An antibody Fv against an FHA domain protein from Streptosporangiales

The surface covered by this antibody Fv, on an FHA domain protein from Streptosporangiales, consists of the face of a few strands and the loops beside them. The strands present aliphatic side chains flanked by arginines, while the loops offer exposed backbone and a mixture of polar and charged groups.

Target sequence: MNEVGRGGARWRAIVGADPAYYQYMVDQGMLDPERIVFPVGLRRRGVPLEGERVRVGRGNRARGLVPEIDLGGTGGDPAVSQIHAVLLARPGGTWVLIDPGSTNGTTINGTADPIGRDVAVPLNDGDRIYLGAWTVIILQKGWSR

Starting design: VH: QVQLVQSGAEVKKPGSSVKVSCKASGYNVDYHAIHWVRQAPGQGLEWMGWILIGYGYKQYNEKFKGRVTITADKSTSTAYMELSSLRSEDTAVYYCARNNRALDYWGQGTTVTVSS VL: DIQMTQSPSSLSASVGDRVTITCKASQNINKYLAWYQQKPGKAPKSLISSATRLQSGVPSRFSGSGSGTDFTLTISSLQPEDFATYFCQQDSSSTRTFGQGTKVEIK

Backbone model:
């Protein structure tokens, strides 16, 4: 019986605030630190990647738009678009990243240039997605609990 | 090499529909969206929407208010654009184009003429 | 929608001239701007992505500059094959828009 692979395709996103990314955005003149304050003490949270599509953004609750990775509300990142990024499941349980048209762009792994719009970028275990004023999303393959 | 080959020219009556195909080859359709762009005679370019063929994930220009339907068949690497309730102002050349930071490869265009 | 306004709408120039075309966005689009060349009866051809990035196979006489709202395409020494219509396009928002075009004609 081929039972060996049942747990190996599970992924989650570790969502948090990255102070180095925030400082980079300040240094580049991309945000005003007196208007957008780094959320000291914000804990990382894990969001399982499930289904075929995972939306990332601050949403729009008045219109019923609640992304699976919700970066809105109290403690949210004000520089994140309503739908900033989308993760799409591939056959075989891997994921790709799309930026469908965010205001401020999306970067991966500390590269300076944002990813292309409407280009599917394959994601690997440990990849770091940066968006908004301070948000990092860290991809984690395999489950811990 | 990347190639986008579109279906042939069409002449349509007002109120009918047209469906234009765009067959992609020479790259992995899982990674680059196909955009639809039209150009009326003597006019500029107008973006209609896009689709990722491998996922069926798509977006539309709101201007077309449900008249446009963009679909794909992954098994043939083909994107489709259907425009319904045709009017004379829909007379245009319809292009598909691959996105890679810009629309870097374009189909040859499909002329759609709407006349009574 | 983000409006893209090109200037001029047309211009006449001679081979060897330096040609400058501008594109203004109605709001900040960062560097999410592309330039295209189109000859009559042909599909557009990509010249520049990300405001400044020269596409493969495009002659070095073409260059792009700008960010935010004001962008420029420059042809440093116009060649006979450069007589065409040029379009800018933003992809900052989910709804993409093009400038109205700039026709470059032989003087």
């Amino acid at each position: 019986m081929n039972e060996v692979g049942r747990g190996g395709a599970r992924w989650r996103a570790i969502v948090g605030a990255d102070p180095a990314y925030y400082q980079y955005m300040v240094d580049q003149g991309m945000l005003d630190p007196e208007r957008i304050v780094f959320p000291v003490g914000l804990r990382r949270r894990g969001v399982p990647l499930e289904g075929e599509r995972v939306r990332v953004g601050r949403g729009n609750r008045a219109r019923g738009l609640v992304p699976e990775i919700d970066l809105g509300g109290t403690g949210g990142d004000p520089a994140v678009s309503q739908i900033h990024a989308v993760l799409l499941a591939r056959p075989g349980g891997t994921w790709v990243l799309i930026d469908p048209g965010s205001t401020n762009g999306t970067t991966i792994n500390g590269t300076a240039d944002p990813i292309g719009r409407d280009v599917a970028v394959p994601l690997n275990d440990g990849d770091r997605i940066y968006l908004g004023a301070w948000t990092v999303i860290i991809l984690q393959k395999g489950w811990s609990r | 090499q990347v190639q986008l080959v579109q279906s042939g020219a069409e002449v349509k009556k007002p109120g009918s529909s047209v469906k234009v195909s765009c067959k992609a080859s020479g790259y992995n359709v899982d990674y680059h969206a196909i955009h639809w762009v039209r150009q009326a005679p003597g006019q500029g370019l107008e973006w209609m929407g896009w689709i990722l063929i491998g996922y069926g994930y798509k977006q539309y220009n709101e201007k077309f208010k449900g008249r446009v339907t963009i679909t794909a068949d992954k098994s043939t690497s083909t994107a489709y654009m259907e425009l319904s309730s045709l009017r004379s102002e829909d007379t245009a050349v319809y292009y598909c184009a691959r996105n890679n930071r810009a629309l870097d490869y374009w189909g040859q265009g499909t002329t759609v003429t709407v006349s009574s | 929608d983000i409006q893209m306004t090109q200037s001029p709408s047309s211009l006449s120039a001679s081979v060897g001239d330096r040609v400058t075309i501008t594109c203004k966005a109605s709001q900040n689009i960062n560097k999410y701007l592309a330039w295209y060349q189109q000859k009559p009866g042909k599909a557009p051809k990509s010249l520049i992505s990300s405001a400044t990035r020269l596409q493969s196979g495009v002659p070095s006489r073409f260059s792009g500059s700008g960010s935010g709202t004001d962008f420029t395409l420059t042809i440093s020494s116009l060649q006979p094959e450069d007589f065409a219509t040029y379009f800018c396009q933003q992809d900052s928002s989910s709804t993409r828009t093009f400038g109205q075009g700039t026709k470059v004609e032989i003087k």

All structures and changes in binding described here come from computation, with no laboratory measurement. Antibody residues are marked HC for the heavy chain or LC for the light chain, and are numbered sequentially along each chain. Residues without a prefix belong to the target. Each variant is compared with the parent sequence, meaning the best design up to that point.

The first variant, HC D30I, is predicted to weaken binding greatly. In the starting design this CDR-H1 aspartate forms a salt bridge with R90, which isoleucine cannot reproduce. The variant has no reliable modelled placement on the target, so the cause can only be inferred, but exchanging a polar partner for a hydrocarbon beside an arginine is a plausible one.

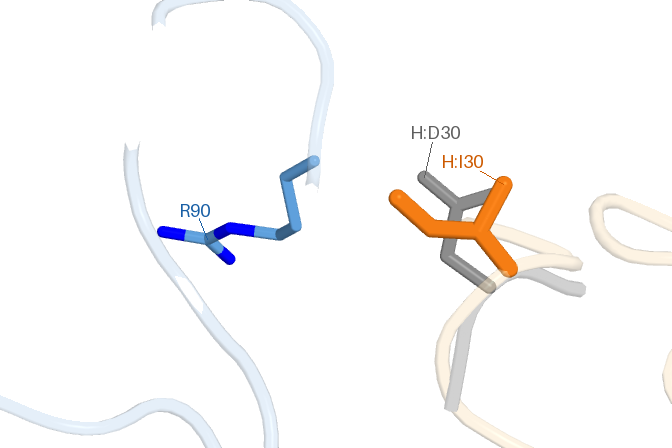
HC D30I near R90, with the old side chain in gray, the new one in orange and target residues in blue. Only one of the repeated predictions is pictured each time, with dashes for its possible hydrogen bonds; only those that persist from model to model count as bonds in the text.

HC Y31K with LC Y32S/S92L comes out far behind in the prediction. In the parent sequence, HC Y31 hydrogen-bonds to R90 and lies against A120 and P122. LC Y32 rests on P114 and R117, and both it and the backbone of LC S92 hydrogen-bond to R117. Lysine may be repelled by R90, and serine cannot cover what tyrosine does, but no dependable complex emerges to separate these effects.

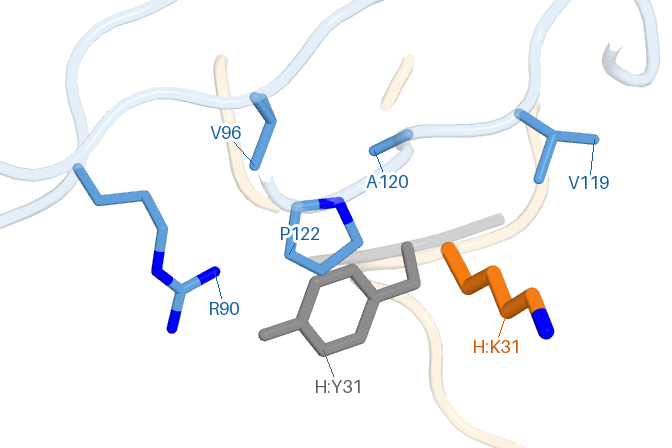
HC Y31K with R90, V96, V119, A120 and P122.

HC Y31E is predicted to strengthen binding. The glutamate keeps the backbone hydrogen bond to A120, while the tyrosine's packing and its bond to R90 disappear. LC D91 also ends up near the like-charged D118. These contacts do not explain the gain, although a negative charge in the vicinity of R90 may help. The mutation enters the parent sequence.

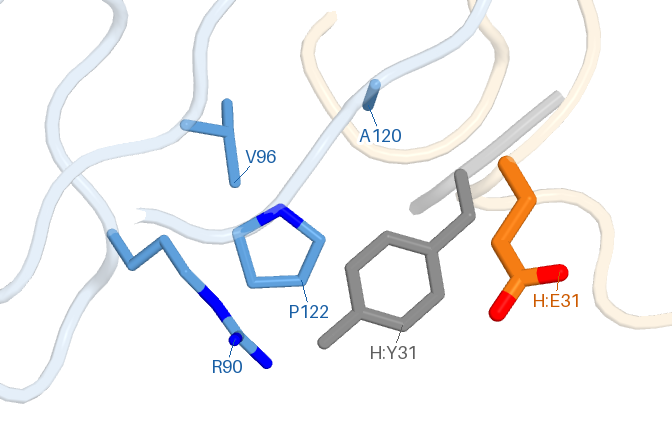
HC Y31E with R90, V96, A120 and P122.

For LC K31R/D91S/S92F, the prediction is much weaker binding, with no settled position for the antibody. LC K31 and LC S92 only graze the target beforehand, whereas LC D91 in CDR-L3 lies against R117 and hydrogen-bonds to it through the backbone. Serine might relieve repulsion from D118, but it also removes an acid beside R117, and phenylalanine may crowd the G101 to T103 loop.

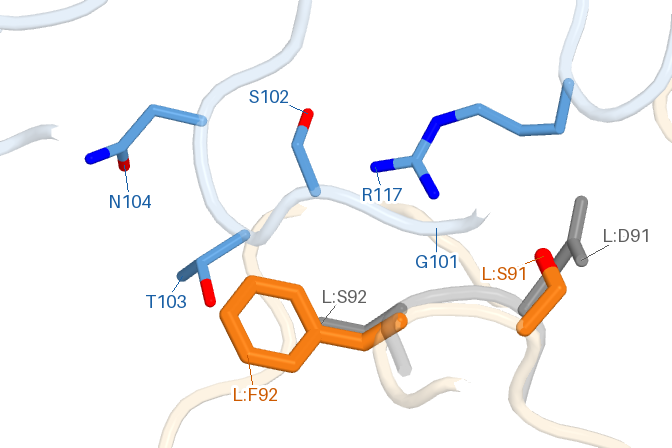
LC D91S/S92F, laid onto the earlier design's pose, with G101, S102, T103, N104 and R117.

HC N99R/R101H with LC S92H falls well behind in the prediction. The CDR-H3 residues it replaces both recognize target backbone, HC N99 at R117 and HC R101 at P114. The complex becomes uncertain, but a long cation close to R117 and a ring in place of the small LC S92 are both possible liabilities.

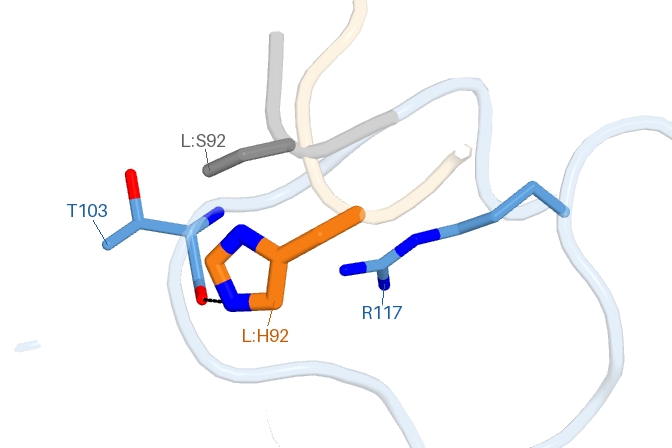
LC S92H with T103 and R117.

Combining HC D30N/Y55N with LC R96Y is predicted to weaken binding severely, and leaves the binding mode unresolved. By now HC D30 merely brushes A120, so it has little to lose. HC Y55 in CDR-H2, however, covers L88, R90 and V96, and LC R96 in CDR-L3 forms a salt bridge with D118 and a hydrogen bond to the P100 backbone. Losing the aromatic cover or the charge pair could account for the result.

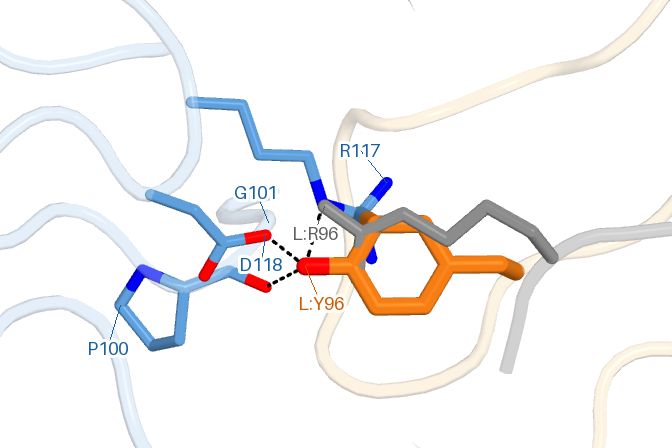
LC R96Y with P100, G101, R117 and D118.

HC D30N/L52I with LC S94R comes out ahead in the prediction. HC N30 stays at the margin near A120, and HC I52 meets I98 as the leucine did. The visible change is in CDR-L3, where LC S94 hardly reached P100 and G101. The arginine lies along I83 and P100, and its backbone hydrogen-bonds with that of G101. An arginine's long aliphatic stem suits such nonpolar contacts, making it a likely contributor, though it is not tested alone. All three mutations are kept.

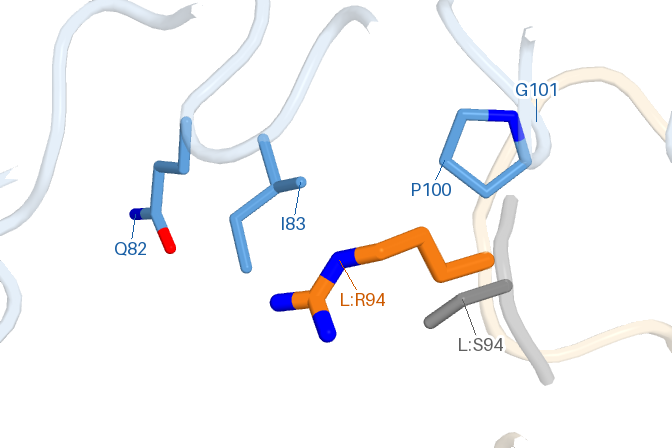
LC S94R with Q82, I83, P100 and G101.

A large predicted loss of binding follows LC N30E. This CDR-L1 asparagine hydrogen-bonds to N104 and to the backbone of T103. An amide can both donate and accept hydrogen bonds, whereas glutamate is longer, charged and only an acceptor. The variant cannot be placed with confidence, which suggests that this loop depends on the short, neutral partner.

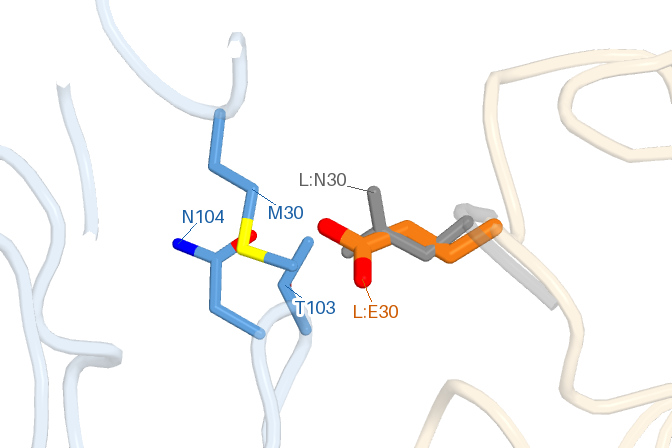
LC N30E with M30, T103 and N104.

LC S92E is likewise predicted to weaken binding sharply, with no trustworthy complex. The serine makes only light contact with G101, S102, T103 and R117. Glutamate might seem a natural partner for R117, but the result points instead to limited room. That reading also fits the earlier variants with leucine, phenylalanine or histidine here, although those carry other mutations.

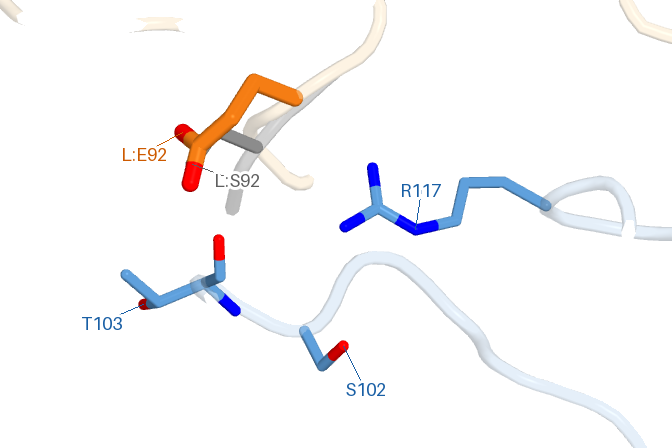
LC S92E with S102, T103 and R117.

With HC R101N, the design moves ahead in the prediction. The arginine forms a salt bridge with D113 and a hydrogen bond to the P114 backbone, and the asparagine gives these up for a glancing contact with G116. Elsewhere, LC S93 gains a backbone hydrogen bond with G101. The local contacts would suggest a loss, so the benefit may be indirect, perhaps a better seating of CDR-L3. The parent sequence takes on this mutation.

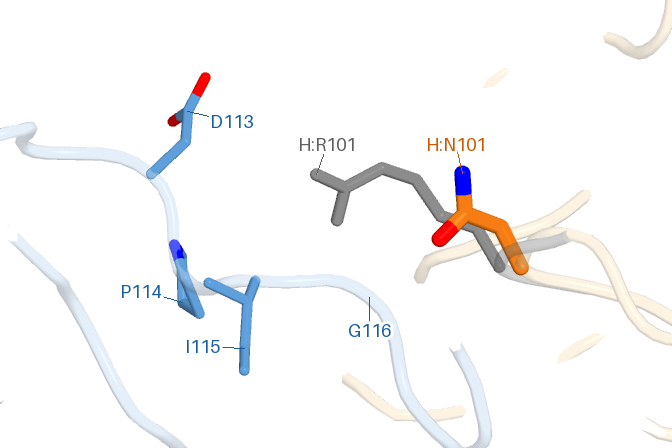
HC R101N with D113, P114, I115 and G116.

HC E31L/Y55F with LC S92F is predicted to bind far more weakly, and its arrangement on the target is undetermined. HC E31 and LC S92 make backbone hydrogen bonds in the parent sequence, to A120 and T103 respectively, while HC Y55 lies over L88, R90, V96 and A120. Phenylalanine preserves that ring, so the lost hydroxyl need not be at fault. Removing the acid or enlarging LC S92 could equally be responsible.

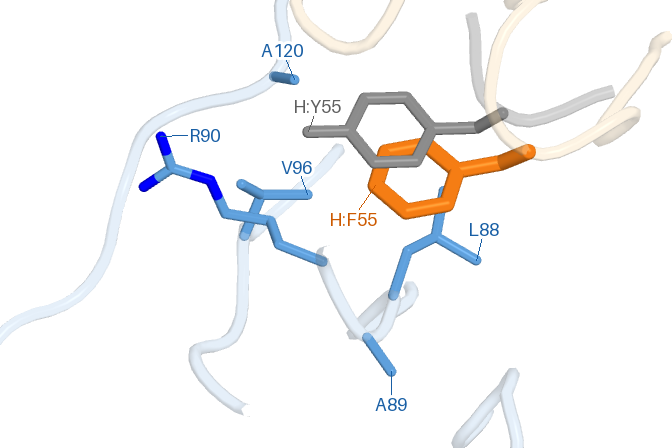
HC Y55F with L88, A89, R90, V96 and A120.

HC A33G comes out behind in the prediction. The backbone hydrogen bond between this CDR-H1 position and D118 survives, and LC D91 gains contact with R117, but the neighboring HC H32 no longer rests on V119. Glycine allows more backbone freedom than alanine, so the methyl group probably helps hold the loop in shape.

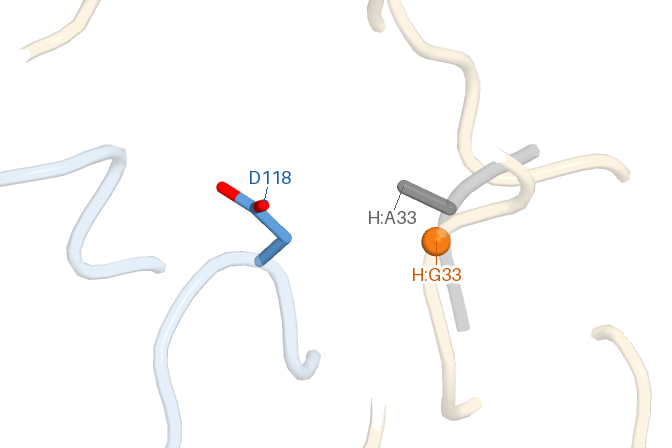
HC A33G with D118.

Predicted binding drops steeply with HC I52V/Y55Q/Y57T, for which no convincing complex is found. These CDR-H2 residues cover the target's strands: HC I52 meets I98, HC Y55 spans L88, R90, V96 and A120, and HC Y57 lies on R53, V86 and L88. Tyrosine rings suit both aliphatic side chains and arginine stems. Smaller or more polar replacements presumably leave this patch poorly covered, though their individual costs are unknown.

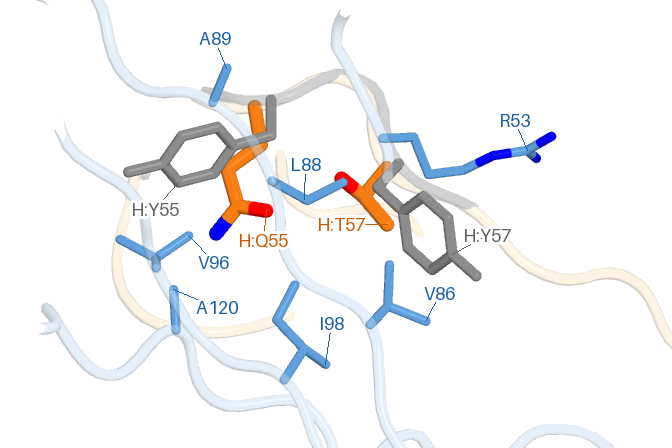
HC Y55Q/Y57T, laid onto the earlier design's pose, with R53, V86, L88, A89, V96, I98 and A120.

HC N99D puts the design far behind in the prediction, despite scarcely changing the side chain's shape. Asparagine hydrogen-bonds to the R117 backbone, while aspartate has no donor group and would bring a negative charge close to D118. The variant's own contacts are uncertain, but an unwelcome charge is a reasonable inference.

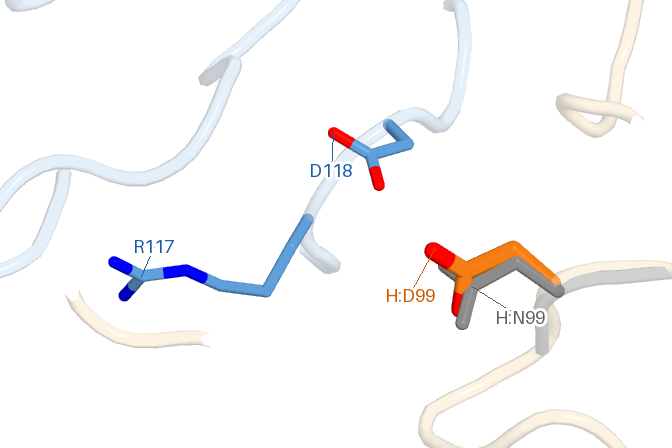
HC N99D, laid onto the earlier design's pose, with R117 and D118.

HC W50V with LC Y32D/R53Y is predicted to weaken binding substantially, and the antibody shifts on the target. HC W50 contacts P100 and D118, of which valine retains only D118. LC Y32 lies against R117 and hydrogen-bonds to it, whereas the aspartate makes no consistent contact. Neither LC R53 nor its replacement engages the target steadily. In the new position, HC E31 pairs with R90 and HC Y57 reaches I98 and P100, but CDR-H1 loses its backbone bonds to D118 and A120 and its contact with V119. The large aromatic side chains may be what keeps the antibody in register.

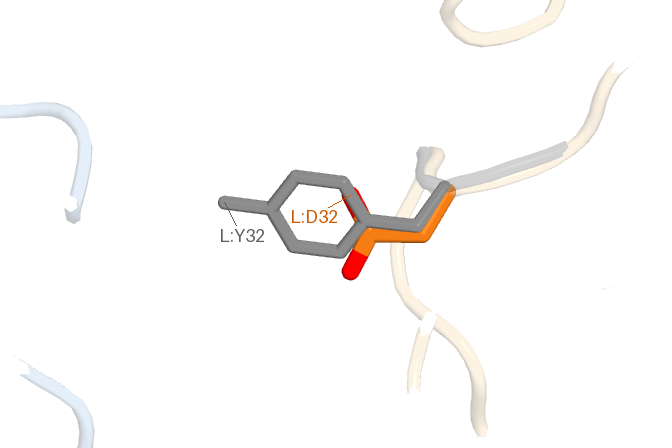
LC Y32D, with the old binder laid onto the new pose and no target residue close enough to be drawn.

HC V29S/N99A/N100G is predicted to strengthen binding. HC A99 trades the hydrogen bond to the R117 backbone for close contact with D118, and HC G100 just reaches R117 and V119, where the asparagine had no lasting contact. Neither HC V29 nor HC S29 holds the target. LC K31 now lies against P114, LC Y32 loses its hydrogen bond to R117, and LC R96 is no longer close to that like charge. A trimmer CDR-H3 may fit this loop more closely, although no single mutation can be credited. All three are carried forward.

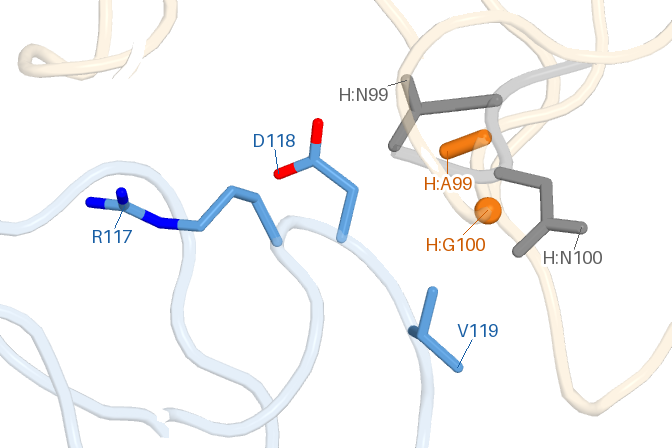
HC N99A/N100G with R117, D118 and V119.

LC R96F comes out a long way behind in the prediction and yields no reliable complex. Phenylalanine can supply neither the arginine's salt bridge with D118 nor its hydrogen bond to the P100 backbone. This single mutation supports the inference that the earlier tyrosine at this position also costs an important polar anchor.

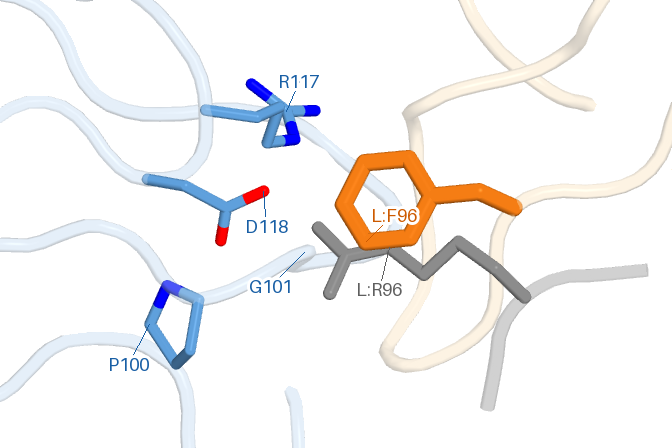
LC R96F with P100, G101, R117 and D118.

The best design overall therefore carries HC V29S/D30N/Y31E/L52I/N99A/N100G/R101N and LC S94R. It is far ahead of the starting design in the prediction, and its modelled interface is a confident one, which also includes a salt bridge from framework residue HC E62 to R63.

Final design: VH: QVQLVQSGAEVKKPGSSVKVSCKASGYNSNEHAIHWVRQAPGQGLEWMGWIIIGYGYKQYNEKFKGRVTITADKSTSTAYMELSSLRSEDTAVYYCARAGNALDYWGQGTTVTVSS VL: DIQMTQSPSSLSASVGDRVTITCKASQNINKYLAWYQQKPGKAPKSLISSATRLQSGVPSRFSGSGSGTDFTLTISSLQPEDFATYFCQQDSSRTRTFGQGTKVEIK

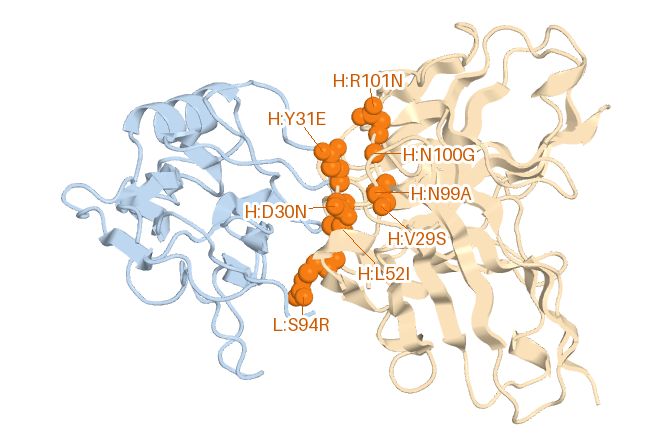
The whole final complex, with the target in pale blue, the binder in pale orange and side chains that differ from the start as orange spheres.

The predictions favor a binder that surrounds the R117 to A120 loop. D118 takes a cation from LC R96, a hydrogen bond from HC H35 and aromatic contact from HC W50, while LC Y32 and LC D91 flank R117. CDR-H1 pairs with the loop's backbone, doing better with glutamate than tyrosine at HC 31 and with alanine than glycine at HC 33. Small, neutral residues are favored at HC 99 to 101.

On either side, the favored designs cover the strands with tyrosines at HC 55 and 57 and an aliphatic residue at HC 52, lay a long side chain from LC 94 against I83 and P100, and offer T103 and N104 an amide from LC 30. The predictions argue against charge at HC 99, an acid at LC 30, enlargement of LC S92, loss of the LC 96 arginine and, less certainly, shrinking the aromatic residues. They also show that a salt bridge need not be worth keeping, since the one to D113 is given up with a predicted gain.